# Variants of a minibinder against LSm6

The target was the eukaryotic U6 snRNA-associated Sm-like protein LSm6.

Target sequence: MSNNSQSQSPAPEGPAPTAGSPSGFLKAVVGKEVVVRLNSGVDYRGILSCLDGYMNIALEQTEEYVNGVKKNSYGDAFIRGNNVLYISASDSL

Starting binder sequence: SMPISLGIILLLKGGIKLKEKREVIELLEELARELEEWEEKGDVKYKKVERAENRTVRKIKKVLKKKGLDFSIKQEVEQEGNEINVTIEIIVN

Predicted structure:
């Protein structure tokens, strides 16, 4: 079995949504696959399941990537902090 | 006031039930609120932050041990110049 490419990389661009709150964006992508990039350069990819409180990020079926290489798999992940650089949706919509 | 940077990563491989998962998250959110309050009031001291993190981690350990879960916790409080960096990484197997 060969290594299959995923569907296309997310197109991250739309410069910052200038209207609306970050929580409005996250509500729109709940239930969808996202990539959470930390300032450290680590990516966590998973299904955004819940967002609450202090901009906490909850993921399901979480995979850890460093430099595009999968390093670990987890079930649930919860990430909070000033170390989050950005969150992008993996699906086009 | 002295800035506090709080970074939390909670990674769950399985075994933990919703109730304990929410308890752990609530304890982390309580720490975040406490640190934000101290930062806003200009009442930030290294030892005070260190004690708060230690207390939070101890409570989390109690929750996880009560369920017989296997886990690891890395924690750090470090002062770099005029900023205190607080880091908690929890992996529940």
């Amino acid at each position: 079995m060969s290594n299959n490419s995923q569907s296309q990389s997310p197109a991250p661009e739309g410069p910052a949504p200038t209207a609306g709150s970050p929580s409005g964006f996250l509500k729109a992508v709940v239930g969808k696959e996202v990539v959470v990039r930390l300032n450290s350069g680590v990516d966590y990819r998973g299904i955004l399941s819940c967002l609450d409180g202090y901009m906490n990020i909850a993921l399901e079926q979480t995979e850890e990537y460093v430099n595009g290489v999968k390093k670990n798999s987890y079930g649930d992940a919860f990430i909070r902090g000033n170390n989050v650089l950005y969150i992008s949706a993996s699906d086009s919509l | 006031s002295m800035p506090i940077s709080l970074g939390i990563i909670l990674l769950l491989k399985g075994g933990i039930k919703l109730k304990e998962k929410r308890e752990v998250i609530e304890l982390l959110e309580e720490l975040a609120r406490e640190l934000e309050e101290w930062e806003e009031k200009g009442d930030v001291k290294y030892k005070k932050v260190e004690r708060a993190e230690n207390r939070t981690v101890r409570k989390i350990k109690k929750v996880l041990k009560k369920k017989g879960l296997d886990f690891s916790i890395k924690q750090e409080v470090e002062q770099e110049g005029n900023e205190i960096n607080v880091t908690i990484e929890i992996i529940v197997n």

All structures and changes in binding described here were predicted by computation rather than measured.

## 1. I8E

With I8E, computed binding fell far below that of the starting design, which remained the baseline. Ile8, on the binder's first strand, had formed a backbone hydrogen bond with the target's Arg80 and rested against it. Glutamate might seem a natural partner for arginine, but this variant could not be placed reliably, suggesting that nonpolar contact mattered more.

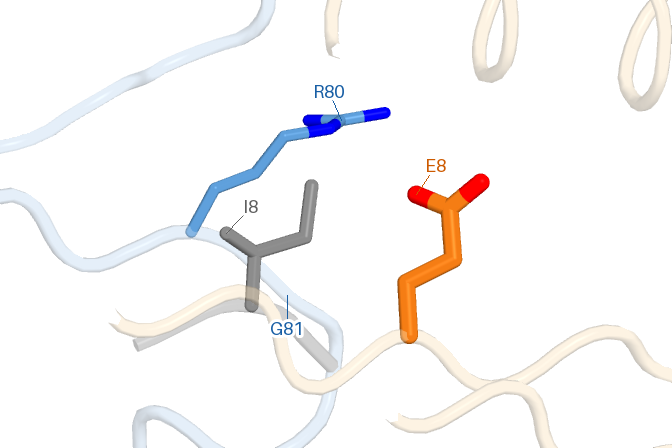
The I8E variant is overlaid on the baseline pose, with the old side chain in gray, the new in orange, and target residues Arg80 and Gly81 in blue. Dashes in these pictures mark polar contacts in a single prediction; a bond that most other predictions lack is treated as absent in the text.

## 2. E29Q

The E29Q variant was a poorer predicted binder and was set aside. Glu29, on the binder's first helix, had touched the target's Tyr54 while sitting near the like-charged Asp52. Glutamine removed the negative charge at the same side-chain length, yet left the binding pose uncertain. Neutralizing this position was evidently not enough.

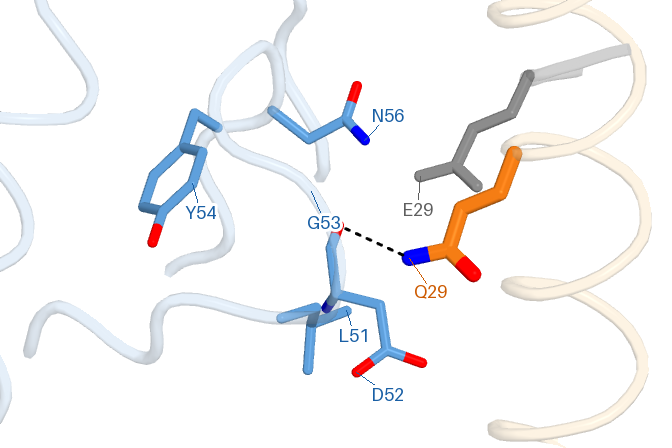
E29Q is shown beside target residues Asp52, Tyr54 and Asn56.

## 3. L10K

L10K was predicted to be very harmful and was dropped. Leu10, in the binder's first strand, had paired its backbone with the target's Phe78 and lain against that residue. No dependable pose emerged with lysine, whose charge may have been costly to bury beside an aromatic ring.

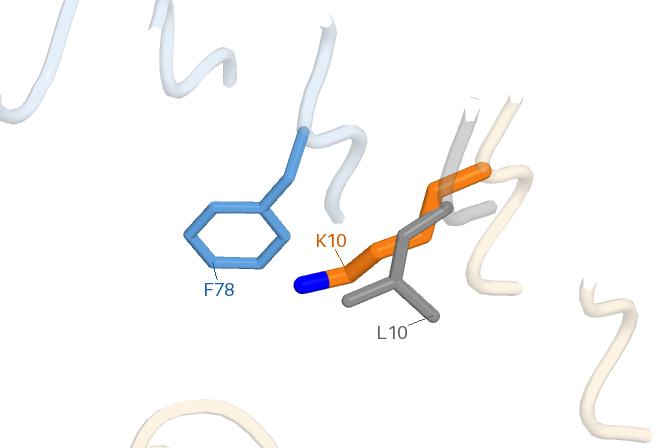
L10K is superimposed on the baseline pose next to the target's Phe78.

## 4. L11V

Computed binding went down sharply with L11V, so leucine stayed. From the binder's first strand, Leu11 had nestled against the target's Tyr44, Tyr74 and Ala77. Valine is also nonpolar but is a carbon shorter, and perhaps could not fill this patch. The variant's placement was too uncertain to confirm that.

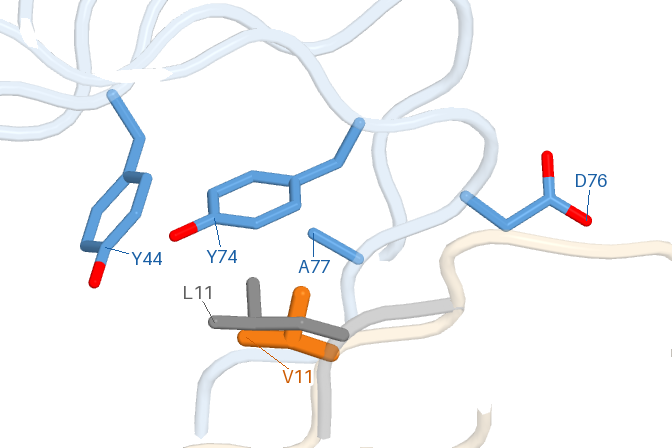
L11V appears with target residues Tyr44, Tyr74 and Ala77.

## 5. L11I

L11I gave a poorer predicted binder and was not kept, though the loss was smaller than with valine. Isoleucine matches leucine in size but branches closer to the backbone. Its contacts could not be established, but the result suggested that the target's Tyr44, Tyr74 and Ala77 selected for shape as well as hydrophobicity.

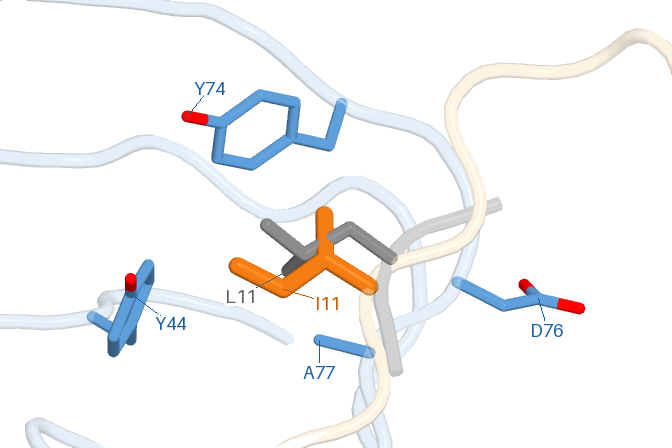
Target residues Tyr44, Tyr74 and Ala77 are drawn around L11I.

## 6. G7P

The G7P mutation lowered computed binding, leaving the baseline unchanged. Gly7, in the binder's first strand, had only grazed the target's Arg80, Gly81 and Asn83, and the proline variant had no clear docking position. Proline restricts the backbone and lacks an amide hydrogen, so it may have distorted the strand where its neighbors bonded to the target.

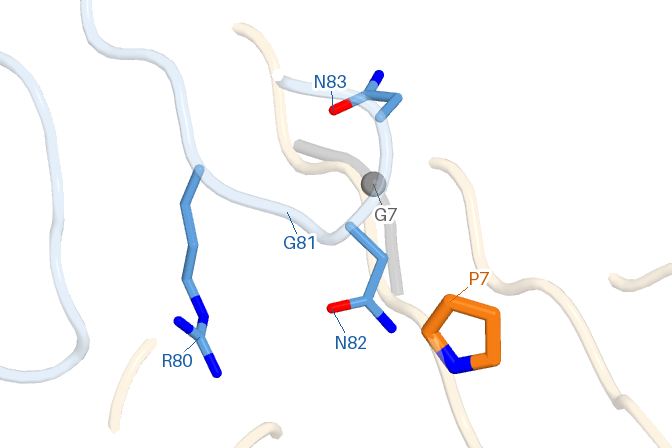
G7P is overlaid on the baseline pose near target residues Arg80 through Asn83.

## 7. I8A

I8A was predicted to be harmful and was not carried forward. Alanine removed most of the binder side chain that had leaned on the target's Arg80, and the resulting pose was unreliable. The penalty was milder than for glutamate, consistent with lost packing being costly and an added charge costlier still.

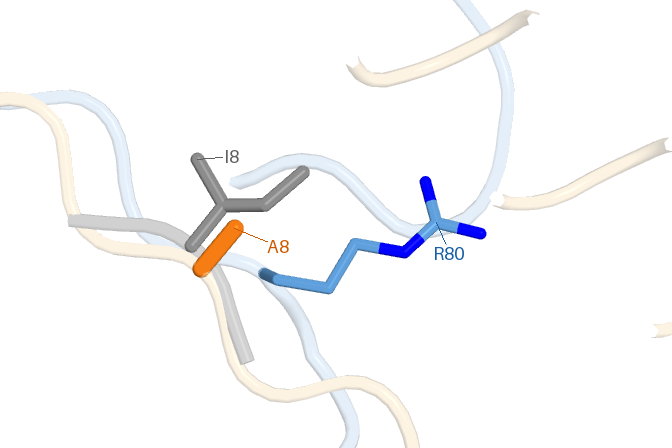
I8A is shown with the target's Arg80.

## 8. E29N

Computed binding went up with E29N, and this variant became the baseline. Where the binder's Glu29 had lain against the target's Tyr54 and close to Asp52, Asn29 formed a hydrogen bond with the target's Asn56. Relief of charge repulsion probably contributed, but glutamine had removed the same charge and fared poorly. The shorter asparagine seemed to hold its amide at a more suitable distance.

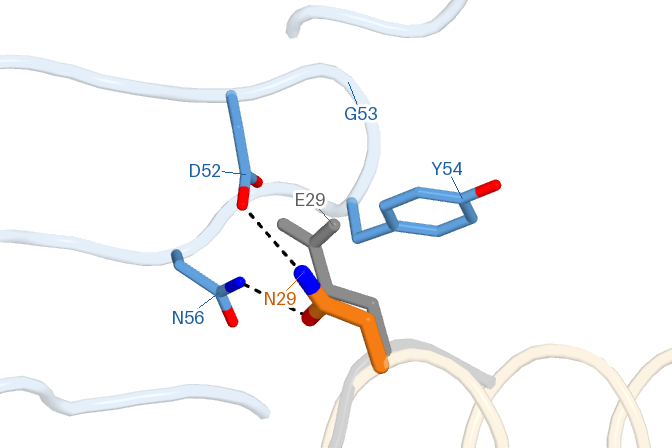
E29N appears alongside target residues Asp52, Tyr54 and Asn56.

## 9. L11R

The L11R variant was a much poorer predicted binder than the new baseline and was discarded. It put a long, charged side chain where the binder's Leu11 had met the target's Tyr44, Tyr74 and Ala77. No trustworthy pose resulted, plausibly because arginine matched neither the shape nor the largely nonpolar character of that patch.

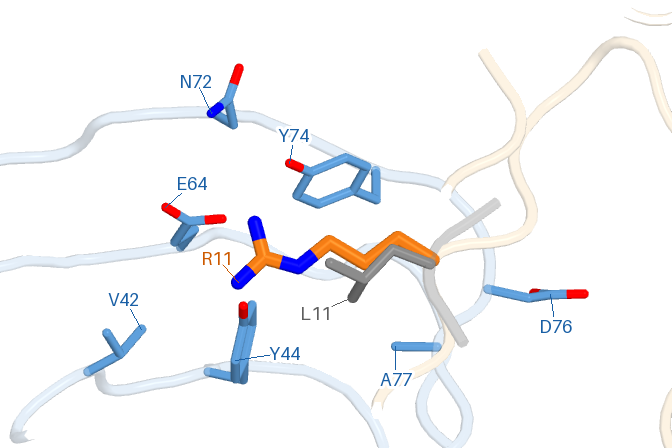
L11R is laid onto the baseline pose among target residues including Tyr44, Glu64, Tyr74 and Ala77.

## 10. I25R

I25R was predicted to be harmless, but it offered no clear gain and was not adopted. Ile25, on the binder's first helix, had rested on the target's Phe78, and Arg25 did the same. Arginine's hydrocarbon stem and flat guanidinium group can both lie against an aromatic ring, which may explain the tolerance.

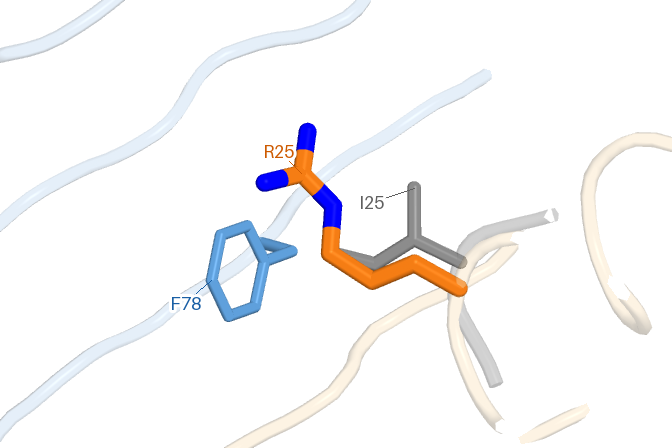
I25R is shown beside the target's Phe78.

## 11. I25K

With I25K, computed binding dropped steeply, and the baseline kept Ile25. The variant could not be positioned with confidence, so the fate of the contact with the target's Phe78 was unknown. Since arginine had been tolerated, positive charge alone was an unlikely cause. Lysine's compact, strongly hydrated tip may have been harder to accommodate.

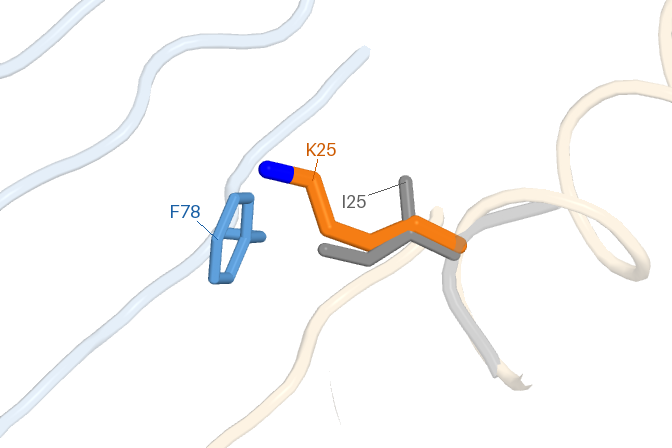
I25K is superimposed on the baseline pose with the target's Phe78.

## 12. L6Y

L6Y produced a much better predicted binder and joined E29N in the baseline. Leu6, early in the binder's first strand, had hydrogen-bonded through its backbone to the target's Asn82. Tyr6 paired backbone to backbone with Asn82 and also settled against the target's Gly81. Glycine leaves the main chain exposed, probably offering a good surface for a flat ring.

Elsewhere, the binder's Ile9 gained contact with the target's Tyr44, Leu28 with Phe78, and Asn29 a hydrogen bond to Arg80. The binder's Ile8, Leu11 and Lys13 lost packing against Arg80, Ala77 and Tyr74, respectively. Some of the benefit may therefore have come from a shift across the interface.

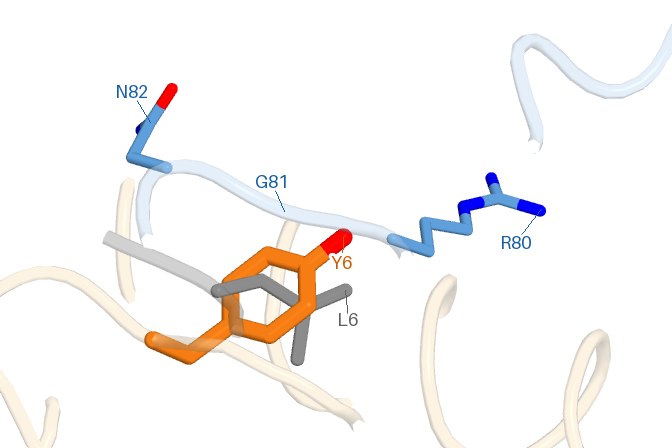
L6Y appears with target residues Arg80, Gly81 and Asn82.

## 13. I8A

Repeated on the baseline containing Tyr6, I8A was predicted to be very harmful and was again rejected. Like Ile8, Ala8 formed a backbone hydrogen bond with the target's Arg80, so the local contacts did not explain the loss. However, the binder's Tyr6 gave up its Gly81 contact and Asn82 backbone pairing and lay against Arg80, while Ile9 left the target's Leu38. Gains elsewhere, including a salt bridge from the binder's Lys17 to Asp76, did not compensate. Isoleucine may have helped keep the strand seated.

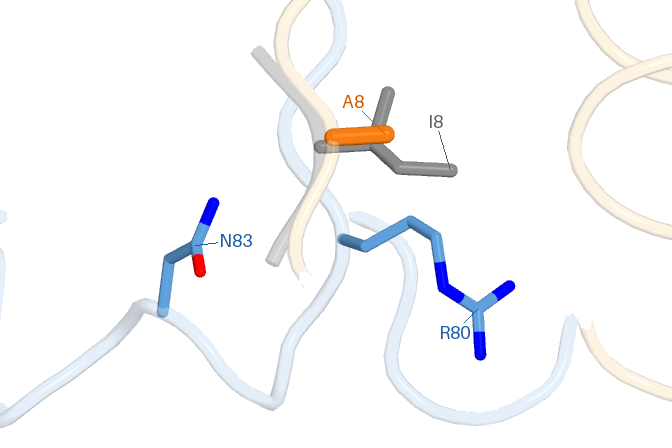
I8A is shown near target residues Arg80 and Asn83.

## 14. L11Q

Computed binding fell heavily with L11Q, and the baseline stood. The binder's Leu11 had been touching the target's Tyr44 and Tyr74, whereas the glutamine variant had no reliable placement. Smaller, differently branched, charged and neutral polar replacements had now all done worse, pointing to a close nonpolar fit for leucine.

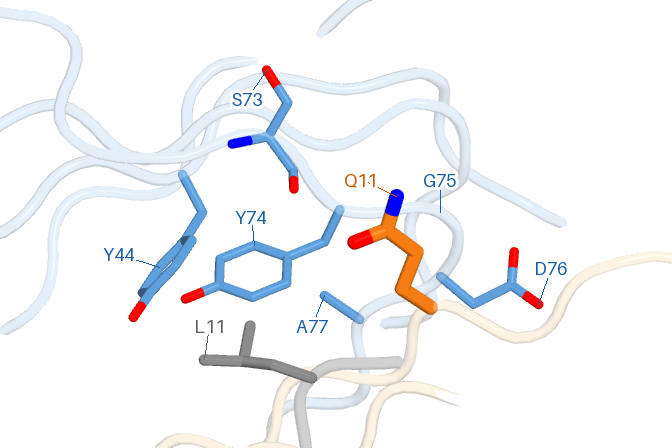
L11Q is overlaid on the baseline pose beside target residues Tyr44, Tyr74 and Ala77.

## 15. L28Y

L28Y was predicted to be helpful and was added to the baseline. Leu28, on the binder's first helix, had contacted the target's Phe78. Tyr28 preserved that contact, pressed against the target's Asn56, and hydrogen-bonded to both Asn56 and the Phe78 backbone. A ring tipped with a hydroxyl seemed well suited to this partly nonpolar, partly polar site.

The target's Arg80 also gained a hydrogen bond from the binder's Tyr6 and packing from Ile8, while losing its bond to Asn29. The binder's Ile9 moved from the target's Leu38 and Tyr44 to Ile79.

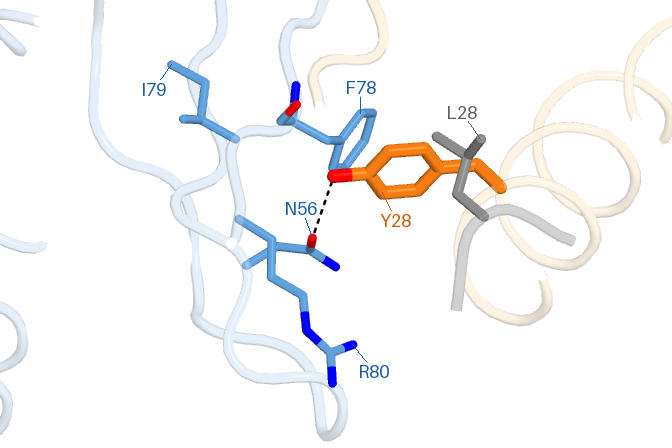
L28Y is drawn with target residues Asn56, Phe78, Ile79 and Arg80.

## 16. L12Y

The L12Y variant was a far poorer predicted binder and was not retained. Leu12, in the binder's first strand, had paired with the backbone of the target's Gly75 and Asp76 and rested against Asp76. Tyr12 kept all of this and added contact with Phe78. Farther away, despite some new contacts, the binder's Ser5 parted from the target's Asn82, and hydrogen bonds from Tyr6 to Arg80 and from Lys13 to the Ser73 backbone disappeared. Accommodating the ring may have disturbed both ends of the strand.

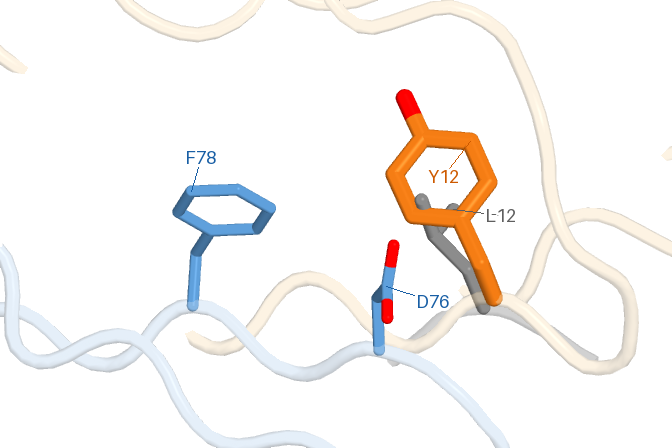
L12Y appears beside target residues Asp76 and Phe78.

## 17. N29E

Restoring the original glutamate with N29E sent computed binding sharply down, so asparagine stayed. The binder's Asn29 had lain against the target's Tyr54 and hydrogen-bonded to Asn56, whereas Glu29 merely brushed Asn56 and Arg80. The binder's Ile4 and Tyr6 made new contacts with the target's Asn82, but the same Ser5, Tyr6 and Lys13 interactions were lost as with L12Y. This supported the inference that a short, neutral amide suited position 29.

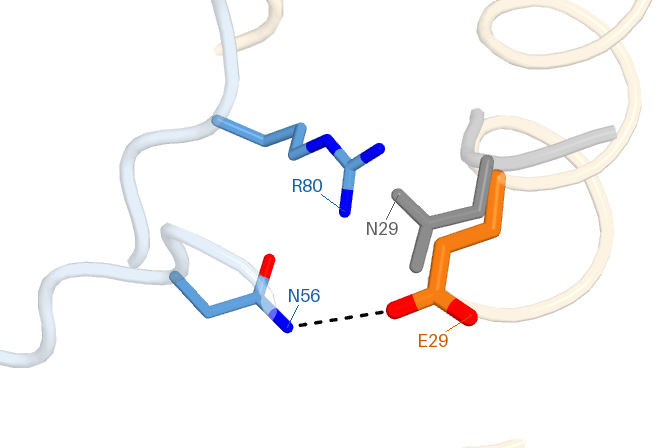
N29E is shown with target residues Asn56 and Arg80, with the earlier binder laid onto the new pose.

## 18. K13R

K13R was predicted to be harmful and was left out. Lys13, on the binder's first strand, had hydrogen-bonded to the backbone of the target's Ser73 and lain along Ser73 and Tyr74. Arg13 kept the bond and the Tyr74 contact but lost the packing against Ser73. Hydrogen bonds from the binder's Glu89 to Tyr74 and Tyr6 to Arg80 also vanished, although Glu26 gained one to the target's Tyr54. With charge unchanged, arginine's broader tip was a plausible cause.

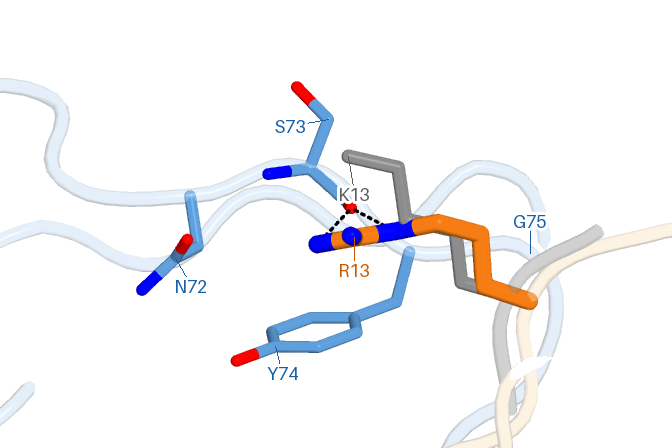
K13R is drawn alongside target residues Asn72 through Gly75.

## 19. L12W

Computed binding went down greatly with L12W, and the baseline kept leucine. The binder's Trp12 preserved the backbone pairing with the target's Gly75 and Asp76, as well as the packing against Asp76. The binder's Ile4 and Tyr6 gained contacts with the target's Asn82, but Ser5 lost touch with Asn82, Tyr6 its bond to Arg80, and Ile9 its contact with Ile79. As with tyrosine, a bulky ring here appeared to shift the rest of the strand.

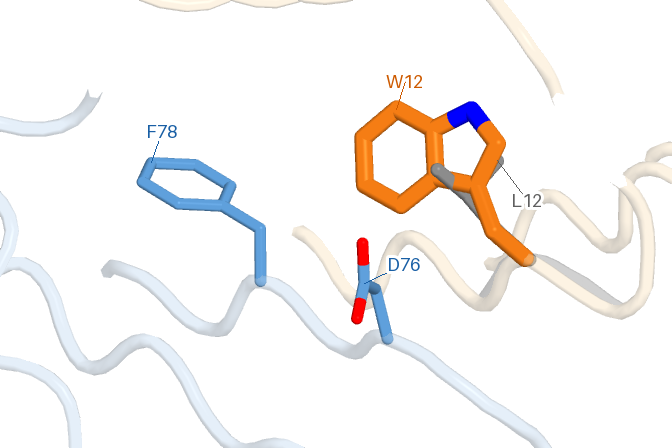
L12W is shown with target residues Asp76 and Phe78.

## The final design and what the target favored

The best design combined L6Y, L28Y and E29N. It was a far better predicted binder than the starting design, and its interface was modelled with confidence.

Final binder sequence: SMPISYGIILLLKGGIKLKEKREVIELYNELARELEEWEEKGDVKYKKVERAENRTVRKIKKVLKKKGLDFSIKQEVEQEGNEINVTIEIIVN

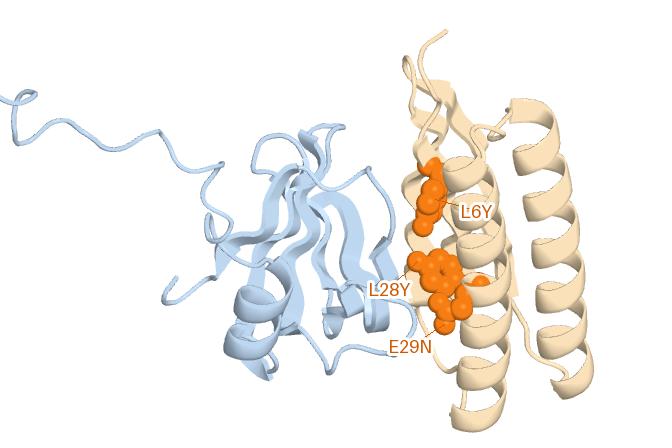
The final complex is shown with the target in pale blue, the binder in pale orange, and the side chains changed by L6Y, L28Y and E29N as orange spheres.

The predictions favored a binder strand paired with the target's backbone, with positions 6, 8, 10 and 12 bonding along the stretch from Asn82 back to Gly75. On that strand, they preferred tyrosine at 6 against the target's Gly81 and Arg80, isoleucine at 8 against Arg80, and leucine at 10 against Phe78. Leucine at 11, facing Tyr44, Tyr74 and Ala77, outperformed every replacement tried. Leucine was also preferred to large aromatics at 12, and lysine to arginine at 13.

On the binder's first helix, the predictions favored isoleucine or arginine at 25 against the target's Phe78, with tyrosine at 28 and asparagine at 29 hydrogen-bonding to Asn56. The binder's Lys21 and Glu36 formed salt bridges with the target's Asp76 and Arg80, and its third-strand Glu83 and Glu89 added hydrogen bonds, though no variant tested these positions.

The changes to avoid, according to these predictions, were proline at 7, alanine or glutamate at 8, lysine at 10 or 25, altered shape or polarity at 11, bulky rings at 12, and the longer glutamate or glutamine at 29. The favored mutations added packing or hydrogen bonds while leaving the paired strand and its central nonpolar side chains in place.